The starting design is a 72-residue minibinder that lays a loop and two helices against its target, an SMI1/KNR4 family protein from Enterobacteriaceae.

Target sequence: MKWPLIEDGLPFPSDYIEFINEYGSGRIADFIIIFNPFSKNEDVNFFEQYKFILEGLTYLIESNKDYYNYQLYPKDNGFIPLGVTDNGDYLFWVANSRDNSELWTVAIIAARSPEVEYFDGGLTDFLERLLRN

Starting design: SLLTKIKGEDAKFAYRAQLENQLAQIKAMIEQYKEALPNYPDKEEREEGKKIIEKYQKYFDKLEKKLDELNQ

The predicted pose of the binder on its target:
């Protein structure tokens, strides 16, 4: 299967690629949707959701930059949407490397909140901790 | 196991929750701009504020339409 690149030509993190290849689309813990670049469902497709979520976040950040105090890819340490929960919480990669997407870590913003929770690990590290508990 | 539950594809609850989240936050921003508008000292600034409110209202209406379509 031929994987697309993220905007500006960076590859998806290898742990994400392995996850999607193994499990495809669906729910984790009956709660979390991890977006899939190959899905025909707009509500799950990575690129459709990427565009949609970044549009909405752009409006929020523009409205009050002190309140919504984070950046969006391709800005430095910009957020890349990668998933959503049944509560409307967002999951992101933090693009903390311009050259190596394998170094990207996960961040979470709870629904209706400007607060960012940073996770010191990649997607599969995050999911493993969630599943272990 | 949590992993065994990702074989299907059903995003309705997550997408609805996402739309409701975005609608709530955009509406709050619109109301904040509307409340601040009479306090602008300058007519040009008030007109610019009205344009910003219209921009956010159009986006709100777009999201609301998506939610209505989902609920059909």
């Amino acid at each position: 299967m031929k994987w697309p690149l993220i905007e500006d030509g960076l590859p998806f993190p290898s742990d994400y690629i392995e996850f999607i290849n193994e499990y495809g689309s669906g729910r984790i813990a009956d709660f979390i949707i991890i977006f899939n670049p190959f899905s025909k469902n707009e509500d799950v497709n990575f690129f459709e959701q990427y565009k949609f979520i970044l549009e909405g976040l752009t409006y929020l950040i523009e409205s009050n930059k002190d309140y919504y105090n984070y950046q969006l890819y391709p800005k430095d340490n910009g957020f890349i949407p990668l998933g959503v929960t049944d509560n409307g919480d967002y999951l992101f990669w933090v693009a903390n490397s311009r050259d190596n997407s394998e170094l990207w870590t996960v961040a979470i913003i709870a629904a209706r909140s400007p607060e960012v929770e940073y996770f010191d690990g990649g997607l599969t590290d995050f999911l493993e901790r969630l599943l272990r508990n | 196991s949590l992993l065994t539950k990702i074989k299907g594809e059903d995003a309705k609850f997550a997408y609805r929750a996402q739309l409701e989240n975005q609608l709530a936050q955009i509406k709050a921003m619109i109301e904040q701009y509307k409340e601040a508008l009479p306090n602008y000292p300058d007519k040009e600034e008030r007109e610019e504020g009205k344009k910003i409110i219209e921009k956010y209202q159009k986006y709100f209406d777009k999201l609301e339409k998506k939610l209505d379509e989902l609920n059909q």

The binder's N-terminal loop runs past target Tyr23, Gly26 and Arg27. Helix 1 stretches from target Asp86 across Phe52 and Tyr90 to Tyr68, while helix 2 lies along target Glu55, Tyr59 and Glu62.

All structures and effects on binding here are computed, reflecting how a structure prediction model judges the interface, and none is measured. Each variant is compared with the parent sequence, the best design so far, and its swaps carry forward only if it ranks higher.

What happens when helix 2 takes Y59L and E64Q together?

Result: The variant ranks far lower, and the model cannot place it reliably. In the parent, binder Tyr59 rests against target Glu55, Gly56 and Tyr59 and hydrogen-bonds to the Gly56 backbone, while binder Glu64 has no lasting contact. Losing the ring and hydroxyl is the likelier cause, though the swaps are not separated.

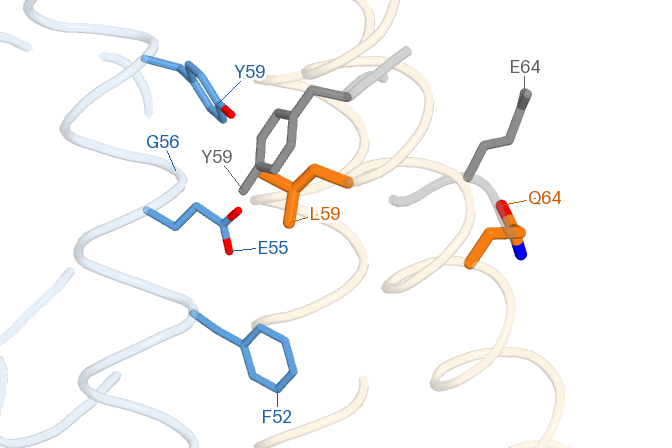
Y59L and E64Q near target Phe52, Glu55, Gly56 and Tyr59, with old side chains gray, new ones orange and target residues blue. The close-ups each come from a single predicted structure, whose polar contacts are dashed; some don't hold up in repeat predictions, and the text doesn't count them.

How does A28D, in helix 1, fare?

Result: It is predicted to be harmless. Neither alanine nor aspartate keeps contact with the target, which probably leaves room for the added charge.

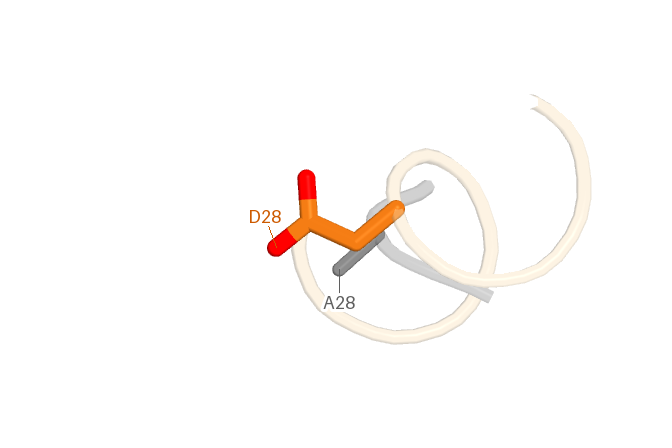
A28D, with no target residue near enough to draw.

What does K55Q do in helix 2?

Result: Predicted affinity falls sharply. Binder Lys55 lies against target Tyr59 and forms a salt bridge with target Glu62, whereas neutral glutamine only grazes the tyrosine. A long, positive side chain seems to suit this spot, offering carbon to the ring and charge to the acid.

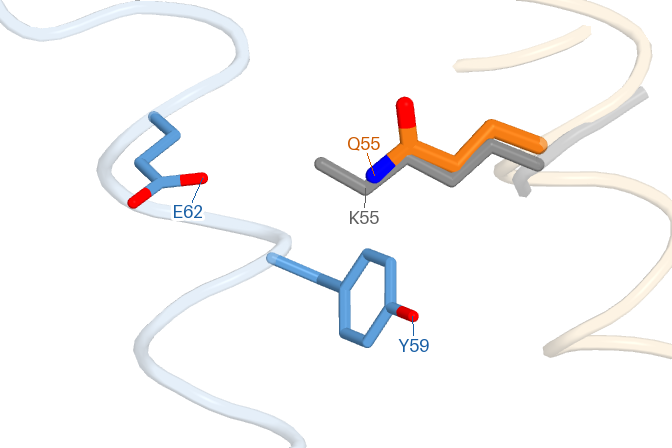
K55Q beside target Tyr59 and Glu62.

What follows from F13T, early in helix 1?

Result: The variant comes out ahead in the prediction and becomes the parent sequence. Both side chains touch target Asp86, but a small polar one may be a better neighbor for an acid than a bulky ring. Binder Lys7 also gains a backbone hydrogen bond with target Arg27, and binder Ala11 meets target Ile33.

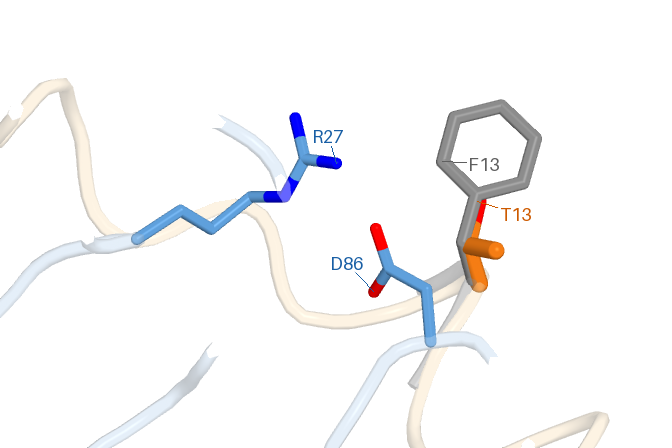
F13T with target Arg27 and Asp86.

How do L2Y and I6V affect the binder's loop?

Result: The ranking is essentially unchanged. Binder position 2 moves from target Phe19 and Tyr23 to Leu131. At position 6, isoleucine covers target Tyr23, Gly26 and Ile28, while the shorter valine touches Gly26 and Arg27. The loop appears able to settle in more than one way.

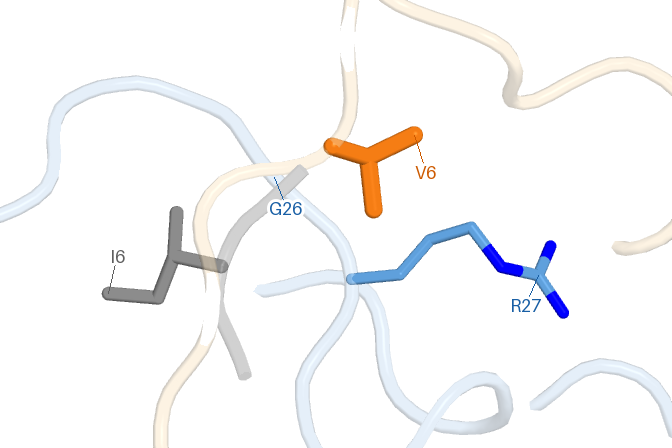
I6V near target Gly26 and Arg27, with the old binder laid onto the new pose.

What is the effect of Q25N, in the middle of helix 1?

Result: The swap is predicted to be harmful. Binder Gln25 leans on target Leu60 and Arg112 and hydrogen-bonds to target Tyr68. Asparagine retains only the Leu60 contact, suggesting that the same amide, one carbon shorter, cannot reach far enough.

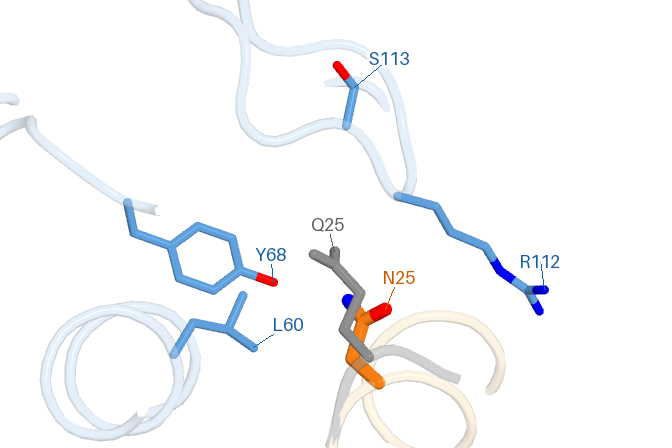
Q25N among target Leu60, Tyr68, Arg112 and Ser113.

What if E9N in the loop is paired with Q18Y in helix 1?

Result: The variant comes out far behind in the prediction, with no dependable binding pose. In the parent, binder Glu9 hydrogen-bonds to target Ser25 and Ser39 and, through backbone, to Asn41. Binder Gln18 sits among target Phe52, Ile53 and Tyr90, hydrogen-bonding to Gln49 and Tyr90. Tyrosine may crowd that space, but either swap could be responsible.

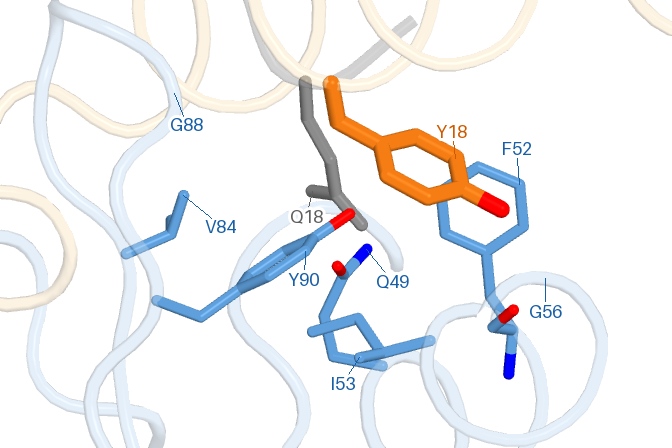
Q18Y near target Gln49, Phe52, Ile53 and Tyr90, with the variant laid onto the earlier design's pose.

Where do E9R in the loop and E20T in helix 1 leave the design?

Result: It ranks much lower. Arginine gives up the hydrogen bonds of binder Glu9 and merely brushes target Asn41. Binder position 20 hardly reaches target Arg112 before or after. This points toward the charge reversal at position 9, without isolating it.

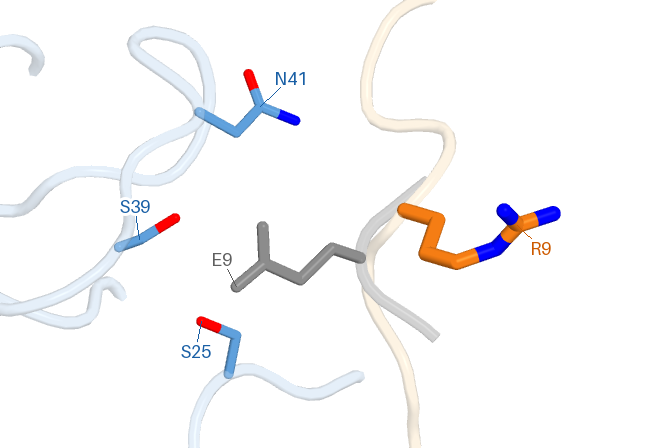
E9R with target Ser25, Ser39 and Asn41.

How does the loop respond to I6P?

Result: Predicted affinity holds about steady. Proline keeps isoleucine's contacts with target Tyr23 and Gly26, though not Ile28, so a compact nonpolar ring seems sufficient. The backbone bond between binder Lys7 and target Arg27 also disappears, at no evident cost.

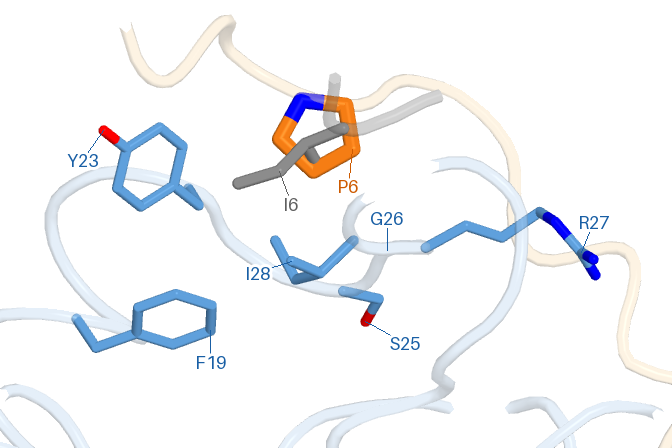
I6P near target Tyr23, Gly26 and Ile28.

What does T13R do near the start of helix 1?

Result: The prediction finds it very harmful. Where threonine simply touches target Asp86, arginine forms a salt bridge with it, but also brings positive charge close to target Arg27. Binder Ile6 loses its hold on target Tyr23 and Gly26. Repulsion and bulk may outweigh the new bridge, consistent with small threonine ranking above phenylalanine.

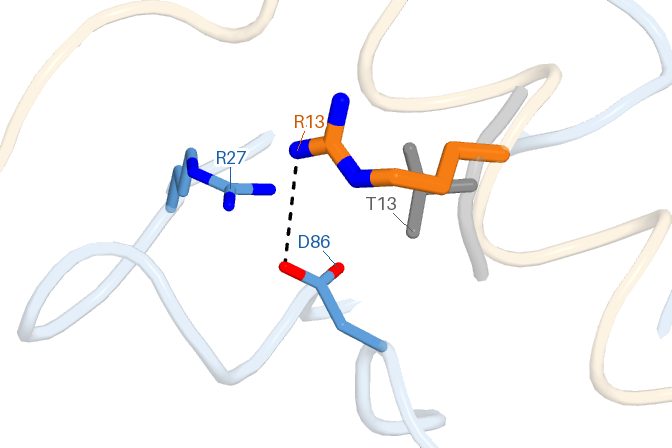
T13R with target Arg27 and Asp86.

How does Q18V fare in helix 1?

Result: It ranks about level with the parent sequence. Valine gives up glutamine's hydrogen bonds to target Gln49 and Tyr90 and nestles against target Phe52, Val84, Gly88 and Tyr90. Nonpolar contact apparently compensates in this largely hydrophobic pocket.

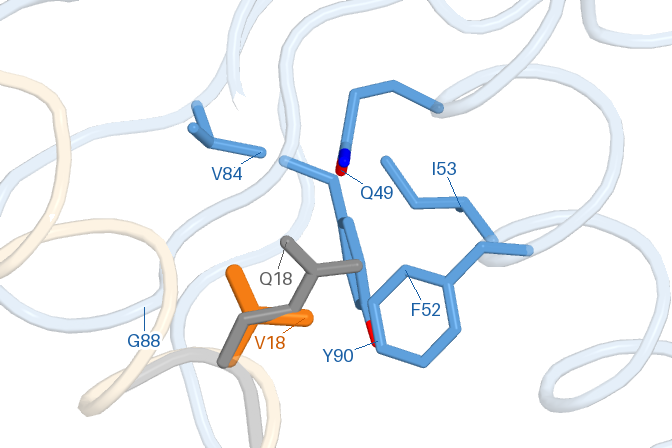
Q18V among target Gln49, Phe52, Ile53, Val84, Gly88 and Tyr90.

What about Y33T, farther along helix 1?

Result: The swap is harmless in the prediction. Binder Tyr33 touches target Ser63 and hydrogen-bonds to its backbone, while threonine makes no lasting contact. This edge of the interface seems to contribute little.

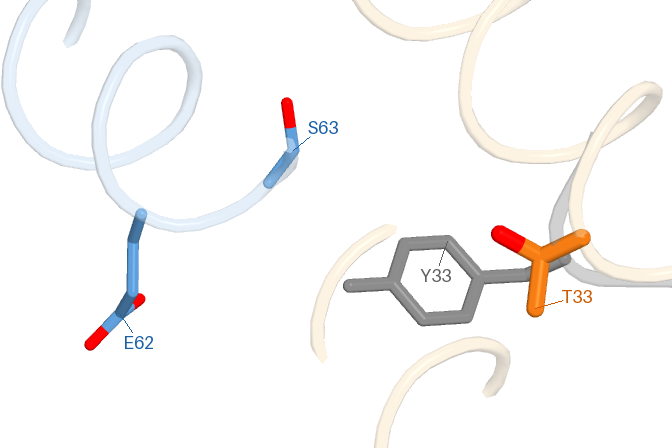
Y33T near target Glu62 and Ser63.

What comes of combining I6S in the loop with A17Q in helix 1?

Result: Predicted affinity drops steeply. Serine only skims target Ser25, Gly26 and Arg27, losing isoleucine's contact with Tyr23 and Ile28. Glutamine keeps alanine's contact with target Asn87 and adds Asp86. Since valine and proline are tolerated at binder position 6, lost nonpolar surface is a plausible cause, but the larger residue at 17 could also contribute.

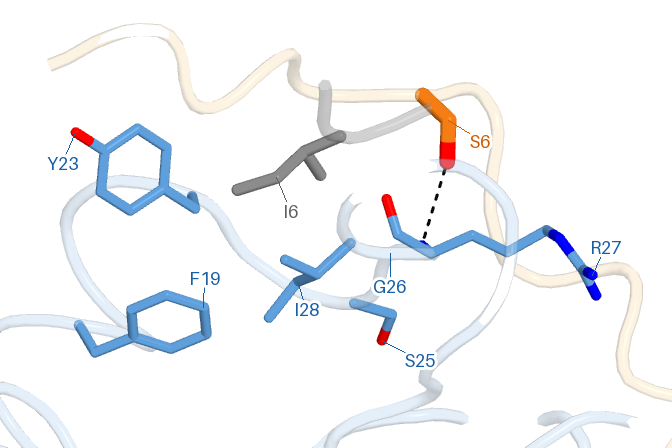
I6S near target Tyr23, Ser25, Gly26, Arg27 and Ile28.

How does E9D play out in the loop?

Result: The prediction shows no real change. Aspartate loses glutamate's hydrogen bonds to target Ser25 and Ser39 but preserves the negative charge and the backbone bond to target Asn41. The bonds to the serines therefore look dispensable.

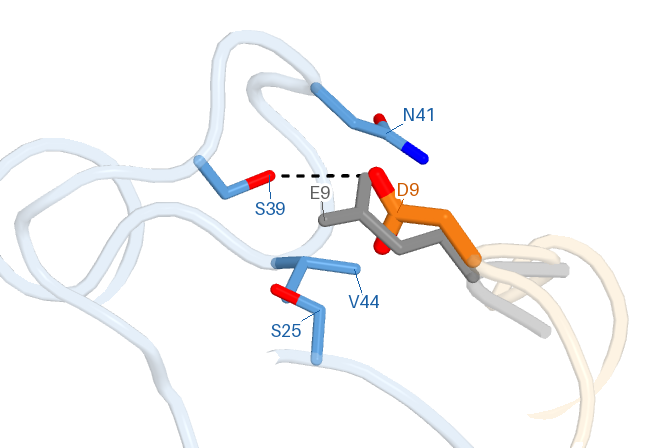
E9D with target Ser25, Ser39, Asn41 and Val44.

What happens with N21A in helix 1?

Result: The variant comes out behind in the prediction. Binder Asn21 hydrogen-bonds to the backbone of target Gly88 and Arg112 and rests on Ala111 and Arg112. Alanine scarcely reaches Arg112 and has no amide to offer those backbone groups, which probably explains the decline.

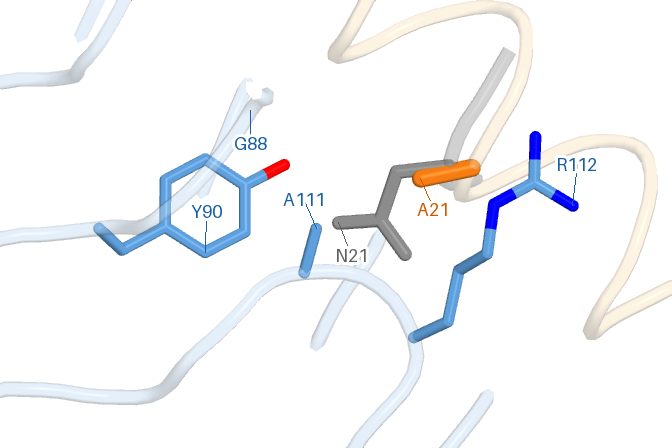
N21A near target Gly88, Tyr90, Ala111 and Arg112.

How do A17Y and L19F, both in helix 1, affect the design?

Result: It ranks far lower, and no trustworthy pose emerges. In the parent, binder Ala17 lies against target Asn87 and binder Leu19 against target Phe52. Aromatic rings may be too bulky for these close contacts, although neither swap is tested alone.

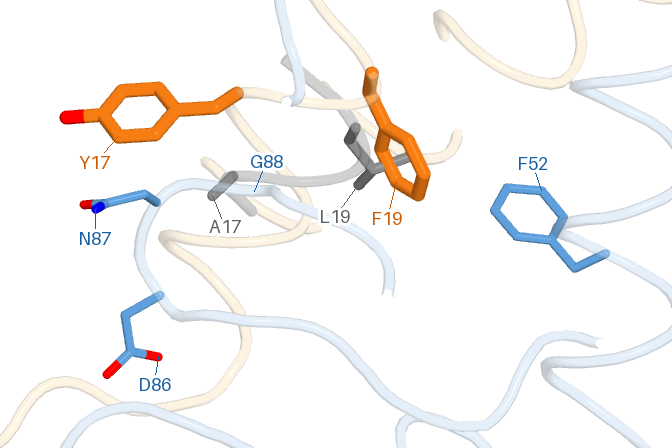
A17Y and L19F with target Phe52, Asp86, Asn87 and Gly88.

What does E9S do in the loop?

Result: Predicted affinity falls. Serine holds none of glutamate's contacts, including the backbone bond to target Asn41 that aspartate retains. Across the variants at binder position 9, only the acids preserve the ranking, suggesting that negative charge helps seat the loop.

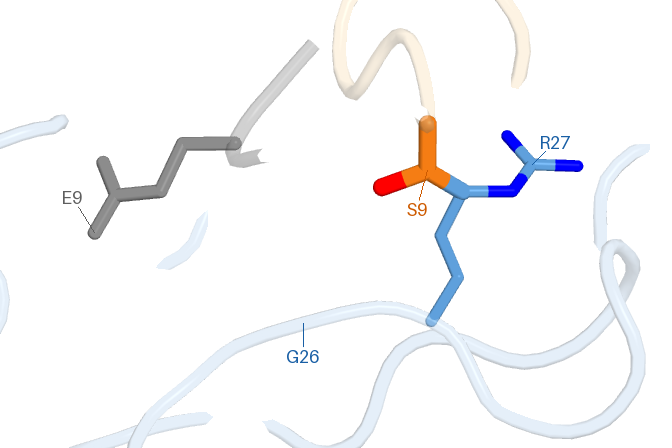
E9S with target Gly26 and Arg27, the old binder laid onto the new pose.

What if K5N in the loop accompanies Y15M in helix 1?

Result: The variant ranks higher and becomes the parent sequence. Binder Lys5 shares a backbone hydrogen bond with target Ala29, whereas asparagine only brushes target Arg27. Methionine keeps tyrosine's contact with target Asp43 and trades Phe52 for Gln49. Nearby, binder Glu9 settles against target Asn41, and binder Asp10 gains a backbone bond to target Arg27. Flexible methionine may fit more easily, but the contacts do not clearly explain the gain, and neither swap can be credited alone.

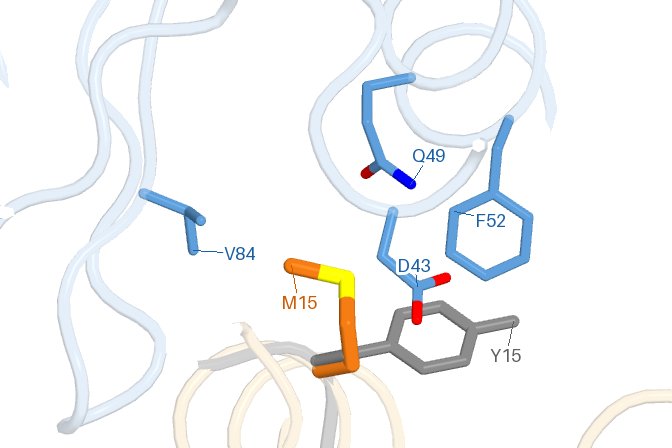
Y15M among target Asp43, Gln49, Phe52 and Val84.

The best design overall carries K5N, F13T and Y15M. It ranks above the starting design, and its interface is predicted with confidence.

Final design: SLLTNIKGEDAKTAMRAQLENQLAQIKAMIEQYKEALPNYPDKEEREEGKKIIEKYQKYFDKLEKKLDELNQ

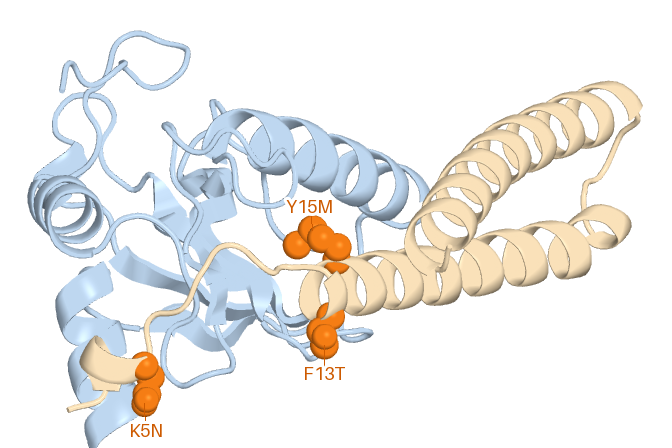
The final complex, with the target pale blue, the binder pale orange and side chains that differ from the start as orange spheres.

Against this target, the predictions favor a binder anchored by both helices. Helix 2 does best with Lys55 reaching target Tyr59 and Glu62, and probably needs its own Tyr59 over target Gly56. Helix 1 benefits from amides of the right length: Asn21 for the backbone of target Gly88 and Arg112, and Gln25 for target Tyr68. Binder position 18 accepts glutamine or valine beside target Phe52 and Tyr90, and position 13 prefers small, neutral threonine beside target Asp86.

In the loop, the predictions favor an acid at position 9 and, less certainly, a nonpolar residue at 6. Asn5 and Met15 are supported only as a pair, while positions 28 and 33 tolerate the swaps tried. The changes to avoid are removing the charge at binder position 9 or 55, shortening the side chain at 21 or 25, and placing arginine at 13 near target Arg27. New aromatic rings at binder positions 17 to 19 also look risky, though that evidence comes only from paired swaps.